Engineer: The target is a PRC-barrel domain protein from Pseudomonadota: MATASYGKLNLISSQHIDGAAVYDSGGKEIGQIDHLMIDRITGRVLYAVVNFSGFMALHPGSHPIPWASLRFDAARAGYVTDVTQEMVESAPEYFDESWTDRVWETRVHQHYGARPYWEEGAAIAAAR

The starting antibody Fv is: VH: QITLKESGPTLVKPTQTLTLTCTFSGFSLSTSVMGGSWIRQPPGKALEWLASIFFNDYKYYNPSLKSRLTVTKDTSKNQVVLTMTNMDPVDTATYYCARAYYQIFEYWGQGTLVTVSS VL: DIQMTQSPSSLSTSVGDRVTITCRASQDILIFVAWYQQKPGKAPKLLIYDGNKLQSGVASRFSGSGSGTDFTFTISSLQPEDVATYFCQQYYSFYSTFGQGTKLEIK

In silico complex, binder last:
């Protein structure tokens, strides 16, 4: 409800992003956002790290999802994705070094069918 | 065994719309990150990627042909469909469908020759 | 638009020879190149992906190398069944493009 009270602005408090529900296209809650990866120069959100607690057999832990793979749903005050358990299980293996590896970043965007953020504009590309 | 089969007309007249269907067997289009893609090859010439549709229904089109192309999928029939408008004799080619992990084309159909002629 | 310039356009050599085919990308595409073999009347067959990874079931005489803009495909010892046209493909972008092909023949 707090995000719905911001009127015409598409703003969300960082306190509300952490723990925000993630739903599948059918409205089933499949997890929660654990945290965001934000470009420190542009302030743009690039990834959500999601805990897919609704995927019963999935290995617990951090699962990076391109931000473009999530969309806000005002009615649910949360995020909807077409990402499936199978996609998460087969995603490129993630390590701390991965955040500095453009090959890993490209593969993750390819895997989830998300347009790479560094191809969307000069300001985004400059943040590399 | 994974197989792909192209179906549709083999002869079309200039200005007509081509519709091709790719039917997948041995796996489901609704599983994993697998996508469907269309590639064509004019006789004796290079391969040209036309369009791809991914599991999440994102669609990508060759920019030089984007205004003429539509790709859709029907997961209940395990099919991917390509529509190409305003056909011209230069569009005469073998049309392939392929299963793609992203744009890596691991499995291809046998192809169907489409001739555009009066 | 990322262009792939493939060379040579044709090549004639002897069984047992080492064959080298190159592709140059018009921009940095990291490692995202695949190589395909196409025999007459047949669909292309994937041989190499991600620049240097061998597809399952493909003979070890086939290899790939390179990154950035310059990529090489190699047959270490040409066999009679390798007569075909070979294509490179970039998939760094969703807007994938192919090289123009190299027709390989035996003398």
């Amino acid at each position: 409800m707090a995000t719905a009270s911001y009127g015409k602005l598409n703003l969300i408090s960082s306190q509300h992003i952490d723990g925000a529900a993630v739903y599948d296209s059918g409205g089933k809650e499949i997890g929660q956002i654990d945290h965001l990866m934000i470009d420190r120069i542009t302030g743009r959100v690039l990834y959500a790290v999601v805990n897919f607690s609704g995927f019963m057999a999935l290995h617990p832990g951090s699962h990076p999802i391109p931000w473009a793979s999530l969309r806000f749903d005002a009615a649910r005050a949360g995020y909807v994705t077409d990402v499936t358990q199978e996609m998460v299980e087969s995603a490129p293996e993630y390590f701390d070094e991965s955040w500095t590896d453009r090959v890993w970043e490209t593969r993750v965007h390819q895997h989830y069918g998300a347009r790479p953020y560094w191809e969307e504009g000069a300001a985004i590309a400059a943040a590399r | 065994q994974i197989t792909l089969k192209e179906s549709g007309p083999t002869l079309v007249k200039p200005t007509q719309t081509l519709t091709l269907t790719c039917t997948f067997s041995g796996f489901s289009l609704s599983t994993s990150v697998m996508g469907g893609s269309w590639i064509r090859q004019p006789p004796g010439k290079a391969l040209e990627w036309l369009a791809s549709i991914f599991f999440n229904d994102y669609k990508y089109y060759n920019p030089s042909l984007k205004s003429r192309l539509t790709v859709t999928k029907d997961t209940s029939k395990n099919q991917v469909v390509l529509t190409m408008t305003n056909m011209d004799p230069v569009d005469t080619a073998t049309y392939y469908c392929a299963r793609a992990y992203y744009q890596i084309f691991e499995y291809w159909g046998q192809g169907t020759l489409v001739t555009v002629s009066s | 638009d990322i262009q792939m310039t493939q060379s040579p356009s044709s090549l004639s050599t002897s069984v047992g020879d080492r064959v080298t085919i190159t592709c140059r990308a018009s921009q940095d595409i990291l490692i995202f190149v695949a190589w395909y073999q196409q025999k007459p009347g047949k669909a292309p067959k994937l041989l190499i992906y991600d620049g240097n990874k061998l597809q399952s079931g493909v003979a070890s005489r086939f290899s790939g190398s390179g990154s950035g803009t310059d990529f090489t495909f190699t047959i270490s010892s040409l066999q009679p069944e390798d007569v075909a046209t070979y294509f490179c493909q970039q998939y760094y972008s969703f807007y994938s493009t192919f090289g123009q092909g190299t027709k390989l023949e035996i003398k």

Where do they meet?

Analyst: All structures and effects here are predictions, with no binding measurements behind them. Antibody residues are marked HC (heavy chain) or LC (light chain) and numbered sequentially along each chain. The site centres on the target's helix from Arg102 to Tyr112 and the following loop. LC Phe32 lies against target Val103, Thr106, Arg107 and Gln110, while the HC loops reach Met87 and Gln110 through Gly113.

Engineer: Is HC p.Tyr60Phe with LC p.Phe32Met/p.Tyr91Phe an upgrade for binding?

Analyst: No, it's a large predicted downgrade. Both tyrosines lose their hydroxyls, and flexible methionine replaces the ring lying on the target helix. The mutant has no reliable pose, so its contacts are unknown.

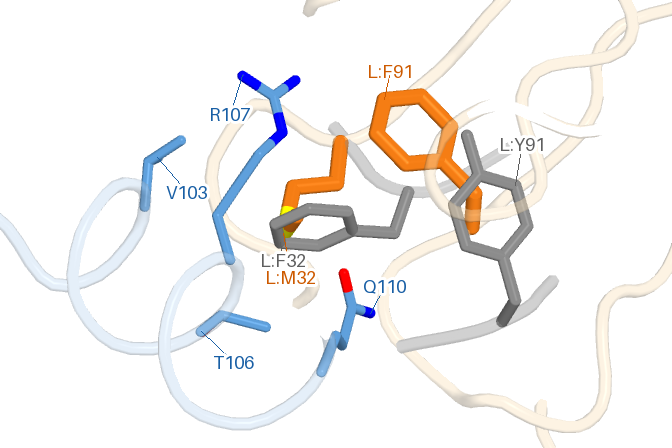
LC p.Phe32Met/p.Tyr91Phe, old side chains gray and new orange, with target Val103, Thr106, Arg107 and Gln110 in blue. The close-ups each come from a single predicted structure, whose polar contacts are dashed; the discussion ignores those that don't recur across predictions.

Engineer: How does HC p.Asn56Asp with LC p.Phe32Arg affect the thermodynamic favourability of binding?

Analyst: It's predicted to drop sharply, with no dependable pose. HC Asn56 normally hydrogen-bonds to target Tyr112's backbone, and aspartate lacks its donor group. Arginine at LC 32 may also repel target Arg107.

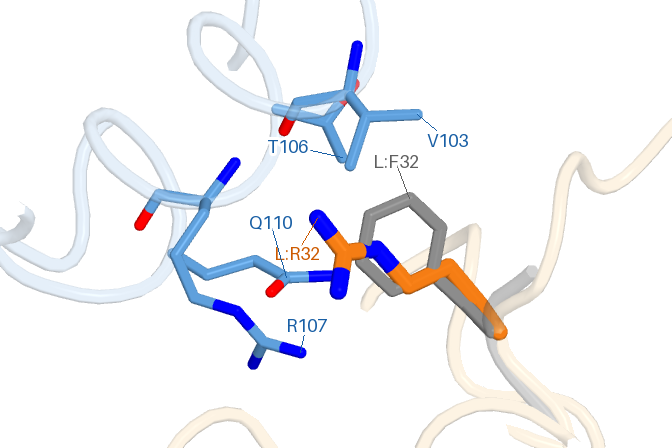
LC p.Phe32Arg, overlaid on the earlier pose, near target Val103 and Arg107.

Engineer: Suppose HC p.Ser32Pro/p.Val33Gly/p.Tyr60Pro were introduced. What would happen to binding?

Analyst: It's expected to weaken greatly, and the antibody's placement becomes uncertain. Glycine removes the side chain touching target Met87 and His111. The other two residues only graze the target, but prolines might distort their backbone.

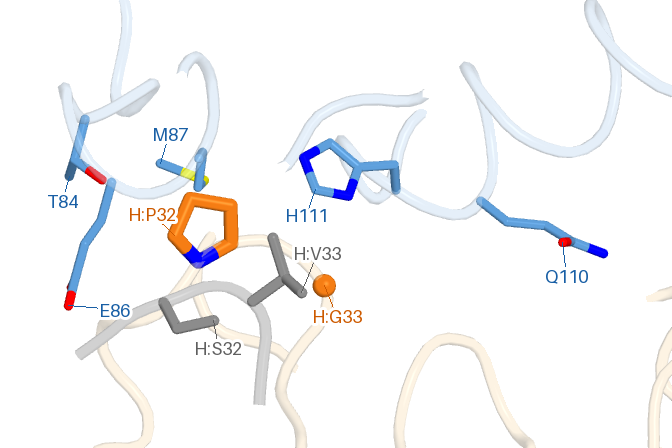
HC p.Ser32Pro/p.Val33Gly, overlaid on the earlier pose, near target Glu86, Met87 and His111.

Engineer: Is HC p.Phe55Gly with LC p.Ile31Leu/p.Tyr95Pro an upgrade?

Analyst: No, it's a predicted sideways move, so the start remains the running best. HC 55 lets go of target Met87 and Tyr112, LC 95 loses its hydrogen bond to Arg115, and LC Phe94 sheds most of its packing. The leucine still touches target Val103, and a new hydrogen bond from HC Tyr60 to the target's Gly113 backbone may partly compensate.

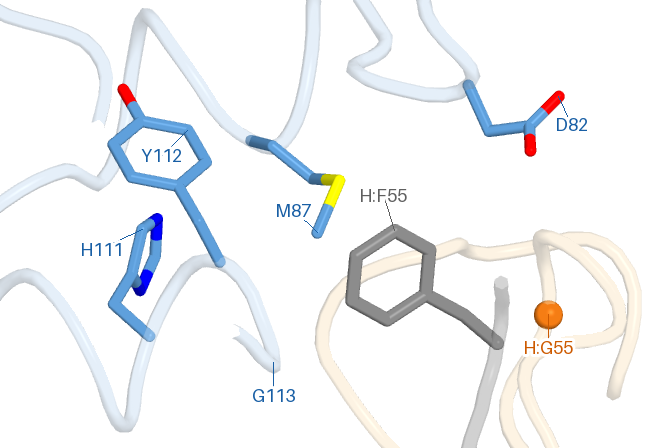
HC p.Phe55Gly with target Met87, Tyr112 and Gly113.

Engineer: How does favourability respond to HC p.Tyr102Phe with LC p.Phe32Leu/p.Phe94Thr?

Analyst: It falls steeply in the prediction, leaving no trustworthy pose. HC 102, beside target Gln110, loses its hydroxyl. The LC gives up rings against both the helix and the target's Gly113 to Pro116 loop, plausibly costing packing surface.

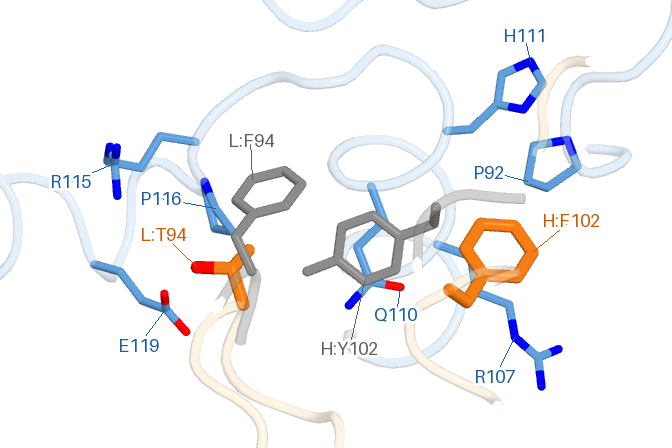
LC p.Phe94Thr and HC p.Tyr102Phe with target Gln110, His111, Arg115 and Pro116.

Engineer: What if the binder carried HC p.Ser32Thr with LC p.Phe32Tyr/p.Tyr95Met?

Analyst: Predicted binding would be far weaker, with the pose unresolved. Methionine cannot reproduce LC Tyr95's hydrogen bond to target Arg115, though that bond looks dispensable in the sideways mutant. I suspect the added hydroxyl at LC 32 crowds the helix.

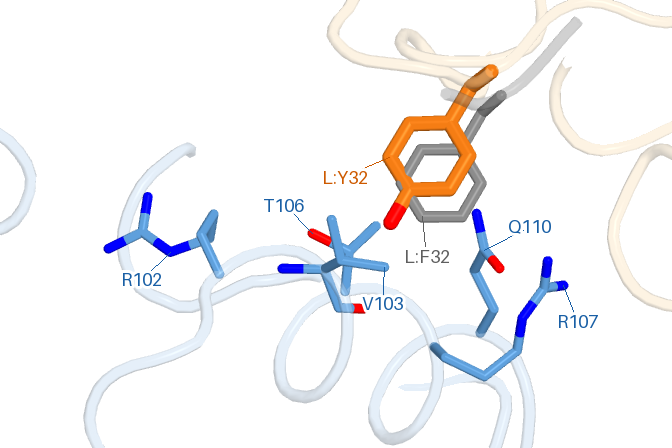
LC p.Phe32Tyr, overlaid on the earlier pose, near target Val103, Thr106 and Arg107.

Engineer: Is HC p.Ser32Ala with LC p.Tyr91Ala/p.Tyr95Ile an upgrade?

Analyst: Yes, it's a predicted upgrade and becomes the running best. HC Ala32 rests against target Glu86, which serine only brushes. LC 91 keeps its hydrogen bond to target Gln110, since it uses its backbone, and in the shifted pose LC Tyr92 adds another. LC 95 loses its Arg115 bond, and some packing elsewhere goes too. No single substitution can take the credit.

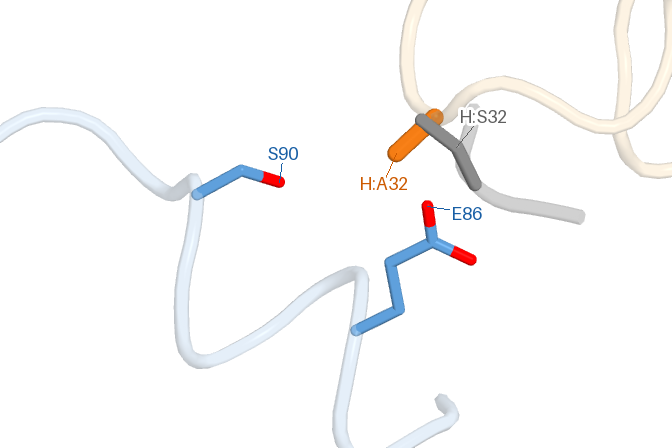
HC p.Ser32Ala with target Glu86 and Ser90.

Engineer: On that background, how does HC p.Tyr102Arg with LC p.Tyr92His affect favourability?

Analyst: It's computed to go down. HC Tyr102 lies against target Arg107, Gln110 and His111, hydrogen-bonding to the last. As the pose shifts, arginine keeps only Gln110 and bonds to target Ser90's backbone. The shorter histidine loses LC Tyr92's bonds to target Gln110 and Trp118. New HC packing elsewhere apparently cannot repay these losses.

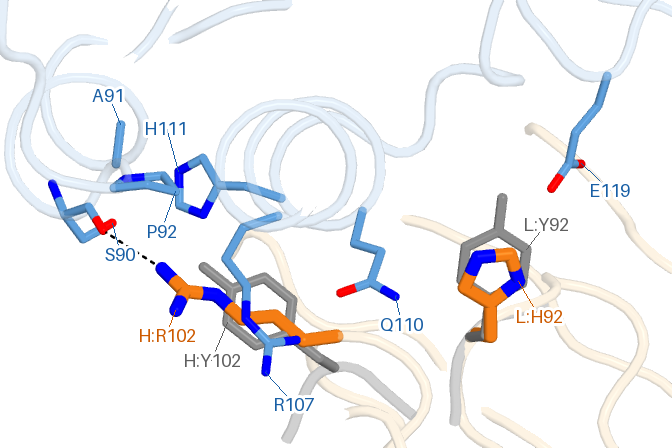
HC p.Tyr102Arg and LC p.Tyr92His with target Ser90, Gln110, His111 and Glu119.

Engineer: Suppose HC p.Val33Leu/p.Tyr60Phe and LC p.Ile31Thr went in?

Analyst: Modelled binding would weaken severely, with no clear pose. Leucine may be too bulky beside target His111, and polar threonine may suit Val103 less well than isoleucine does.

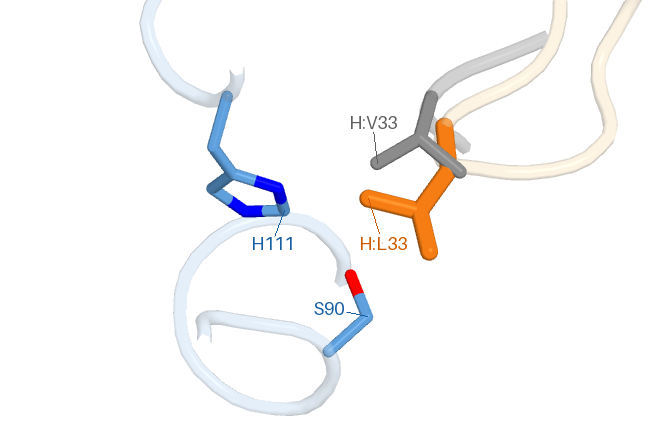
HC p.Val33Leu with target Ser90 and His111.

Engineer: Is LC p.Phe32Tyr/p.Asp50Ser/p.Phe94Pro an upgrade?

Analyst: No, it's a major predicted downgrade, and the mutant can't be placed reliably. Serine cannot keep LC Asp50's salt bridge to target Arg107, and tyrosine again alters the ring against that arginine. Those are likelier causes than losing LC Phe94, which has no stable contact in the running best.

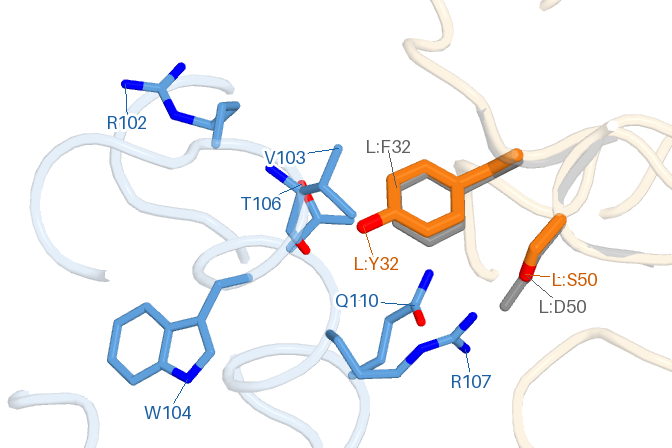
LC p.Phe32Tyr/p.Asp50Ser, overlaid on the earlier pose, near target Val103, Thr106 and Arg107.

Engineer: What does HC p.Thr31Asp/p.Tyr58Glu do to favourability?

Analyst: It's predicted to decrease. HC 31 loses its faint contact with target Glu86, perhaps through charge repulsion. Glutamate only skims target Gly113, where tyrosine offers a broad ring for packing.

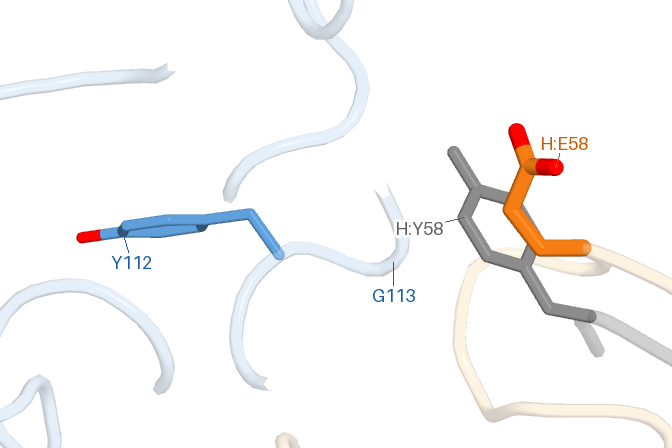
HC p.Tyr58Glu with target Tyr112 and Gly113.

Engineer: What would happen with HC p.Tyr102Asn and LC p.Phe32Asn?

Analyst: Binding is expected to weaken drastically, and no credible pose emerges. Small polar amides probably cannot replace two rings that together cover the target helix from Val103 to His111.

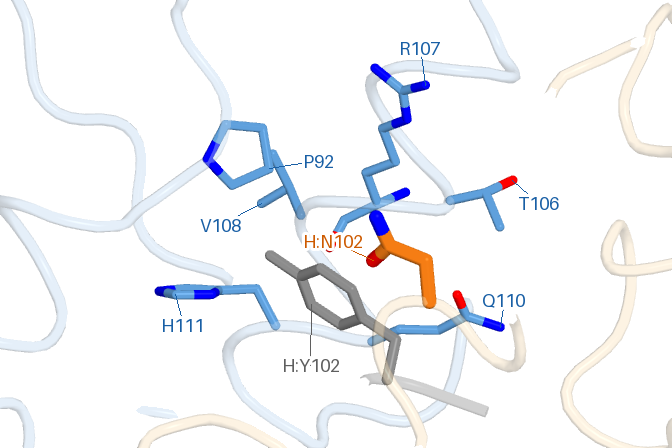
HC p.Tyr102Asn with target Arg107, Gln110 and His111.

Engineer: Is HC p.Val33Ala/p.Gly36Val an upgrade?

Analyst: Yes, it's a large predicted upgrade and the new running best. HC 33 trades packing against target His111 for a backbone-to-backbone hydrogen bond with it. The pose shifts: HC Ala32 gains target His111 and HC Phe55 gains Tyr112 and Gly113, while LC Tyr92 loses its Gln110 bond. Alanine may allow a closer approach. HC Val36 makes no lasting target contact, but could contribute from within the antibody.

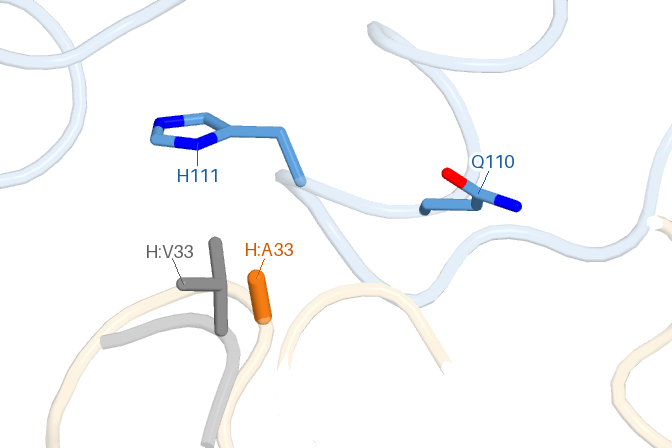
HC p.Val33Ala, with the old binder overlaid on the new pose, near target Gln110 and His111.

Engineer: How is favourability affected by HC p.Phe55Trp with LC p.Ile31Met/p.Tyr92Leu?

Analyst: It's predicted to fall a long way. Tryptophan adds contacts with target Asp82 and Val83 and a bond to Tyr112's backbone, methionine retains Val103, and other HC contacts appear. Leucine loses LC Tyr92's hydrogen bond to target Trp118, which may matter, but the contacts don't readily explain so large a fall.

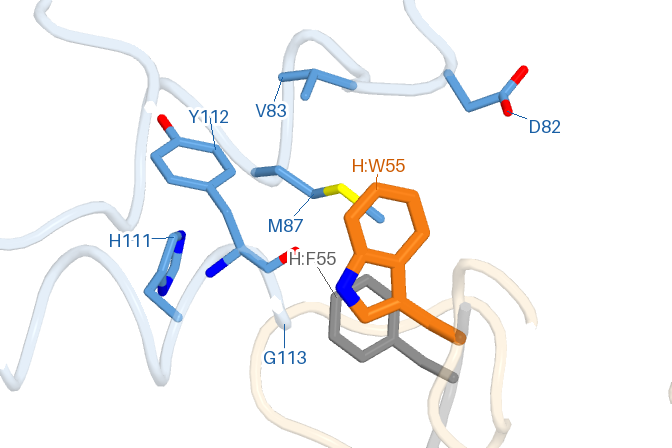
HC p.Phe55Trp with target Asp82, Val83, Met87 and Tyr112.

Engineer: Which design is best overall?

Analyst: The one carrying HC p.Ser32Ala/p.Val33Ala/p.Gly36Val and LC p.Tyr91Ala/p.Tyr95Ile, predicted to bind far better than the start: VH: QITLKESGPTLVKPTQTLTLTCTFSGFSLSTAAMGVSWIRQPPGKALEWLASIFFNDYKYYNPSLKSRLTVTKDTSKNQVVLTMTNMDPVDTATYYCARAYYQIFEYWGQGTLVTVSS VL: DIQMTQSPSSLSTSVGDRVTITCRASQDILIFVAWYQQKPGKAPKLLIYDGNKLQSGVASRFSGSGSGTDFTFTISSLQPEDVATYFCQQAYSFISTFGQGTKLEIK

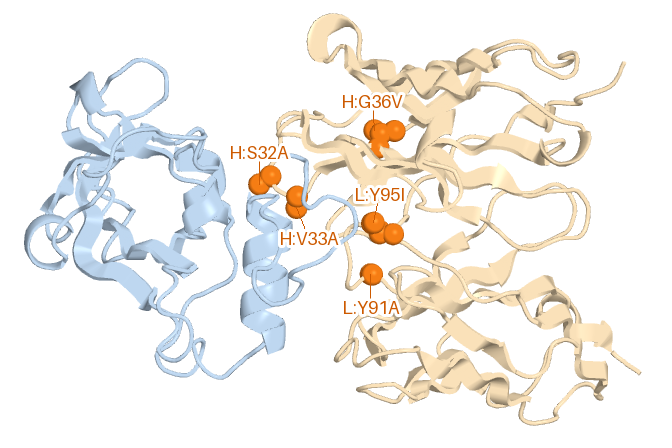
The final complex, target pale blue and binder pale orange, with side chains that differ from the start as orange spheres.

Engineer: What does this target want from a binder?

Analyst: The predictions favour aromatic rings along its helix: LC Phe32 against target Val103, Thr106 and Arg107, HC Tyr102 bonding to His111, and LC Tyr92 touching Thr106 and bonding to Trp118. They also favour keeping acidic LC Asp50 opposite target Arg107, and alanines at HC 32 and 33 near His111, together with HC Val36. LC 91 and 95 can do without their rings.

Substitutions always come in groups here, so individual roles are inferred. Still, every mutant replacing LC Phe32 fares far worse, even with tyrosine. The predictions also discourage replacing HC Tyr102 or LC Tyr92, putting glycine or leucine at HC 33, and adding acids at HC 31 and 58 together.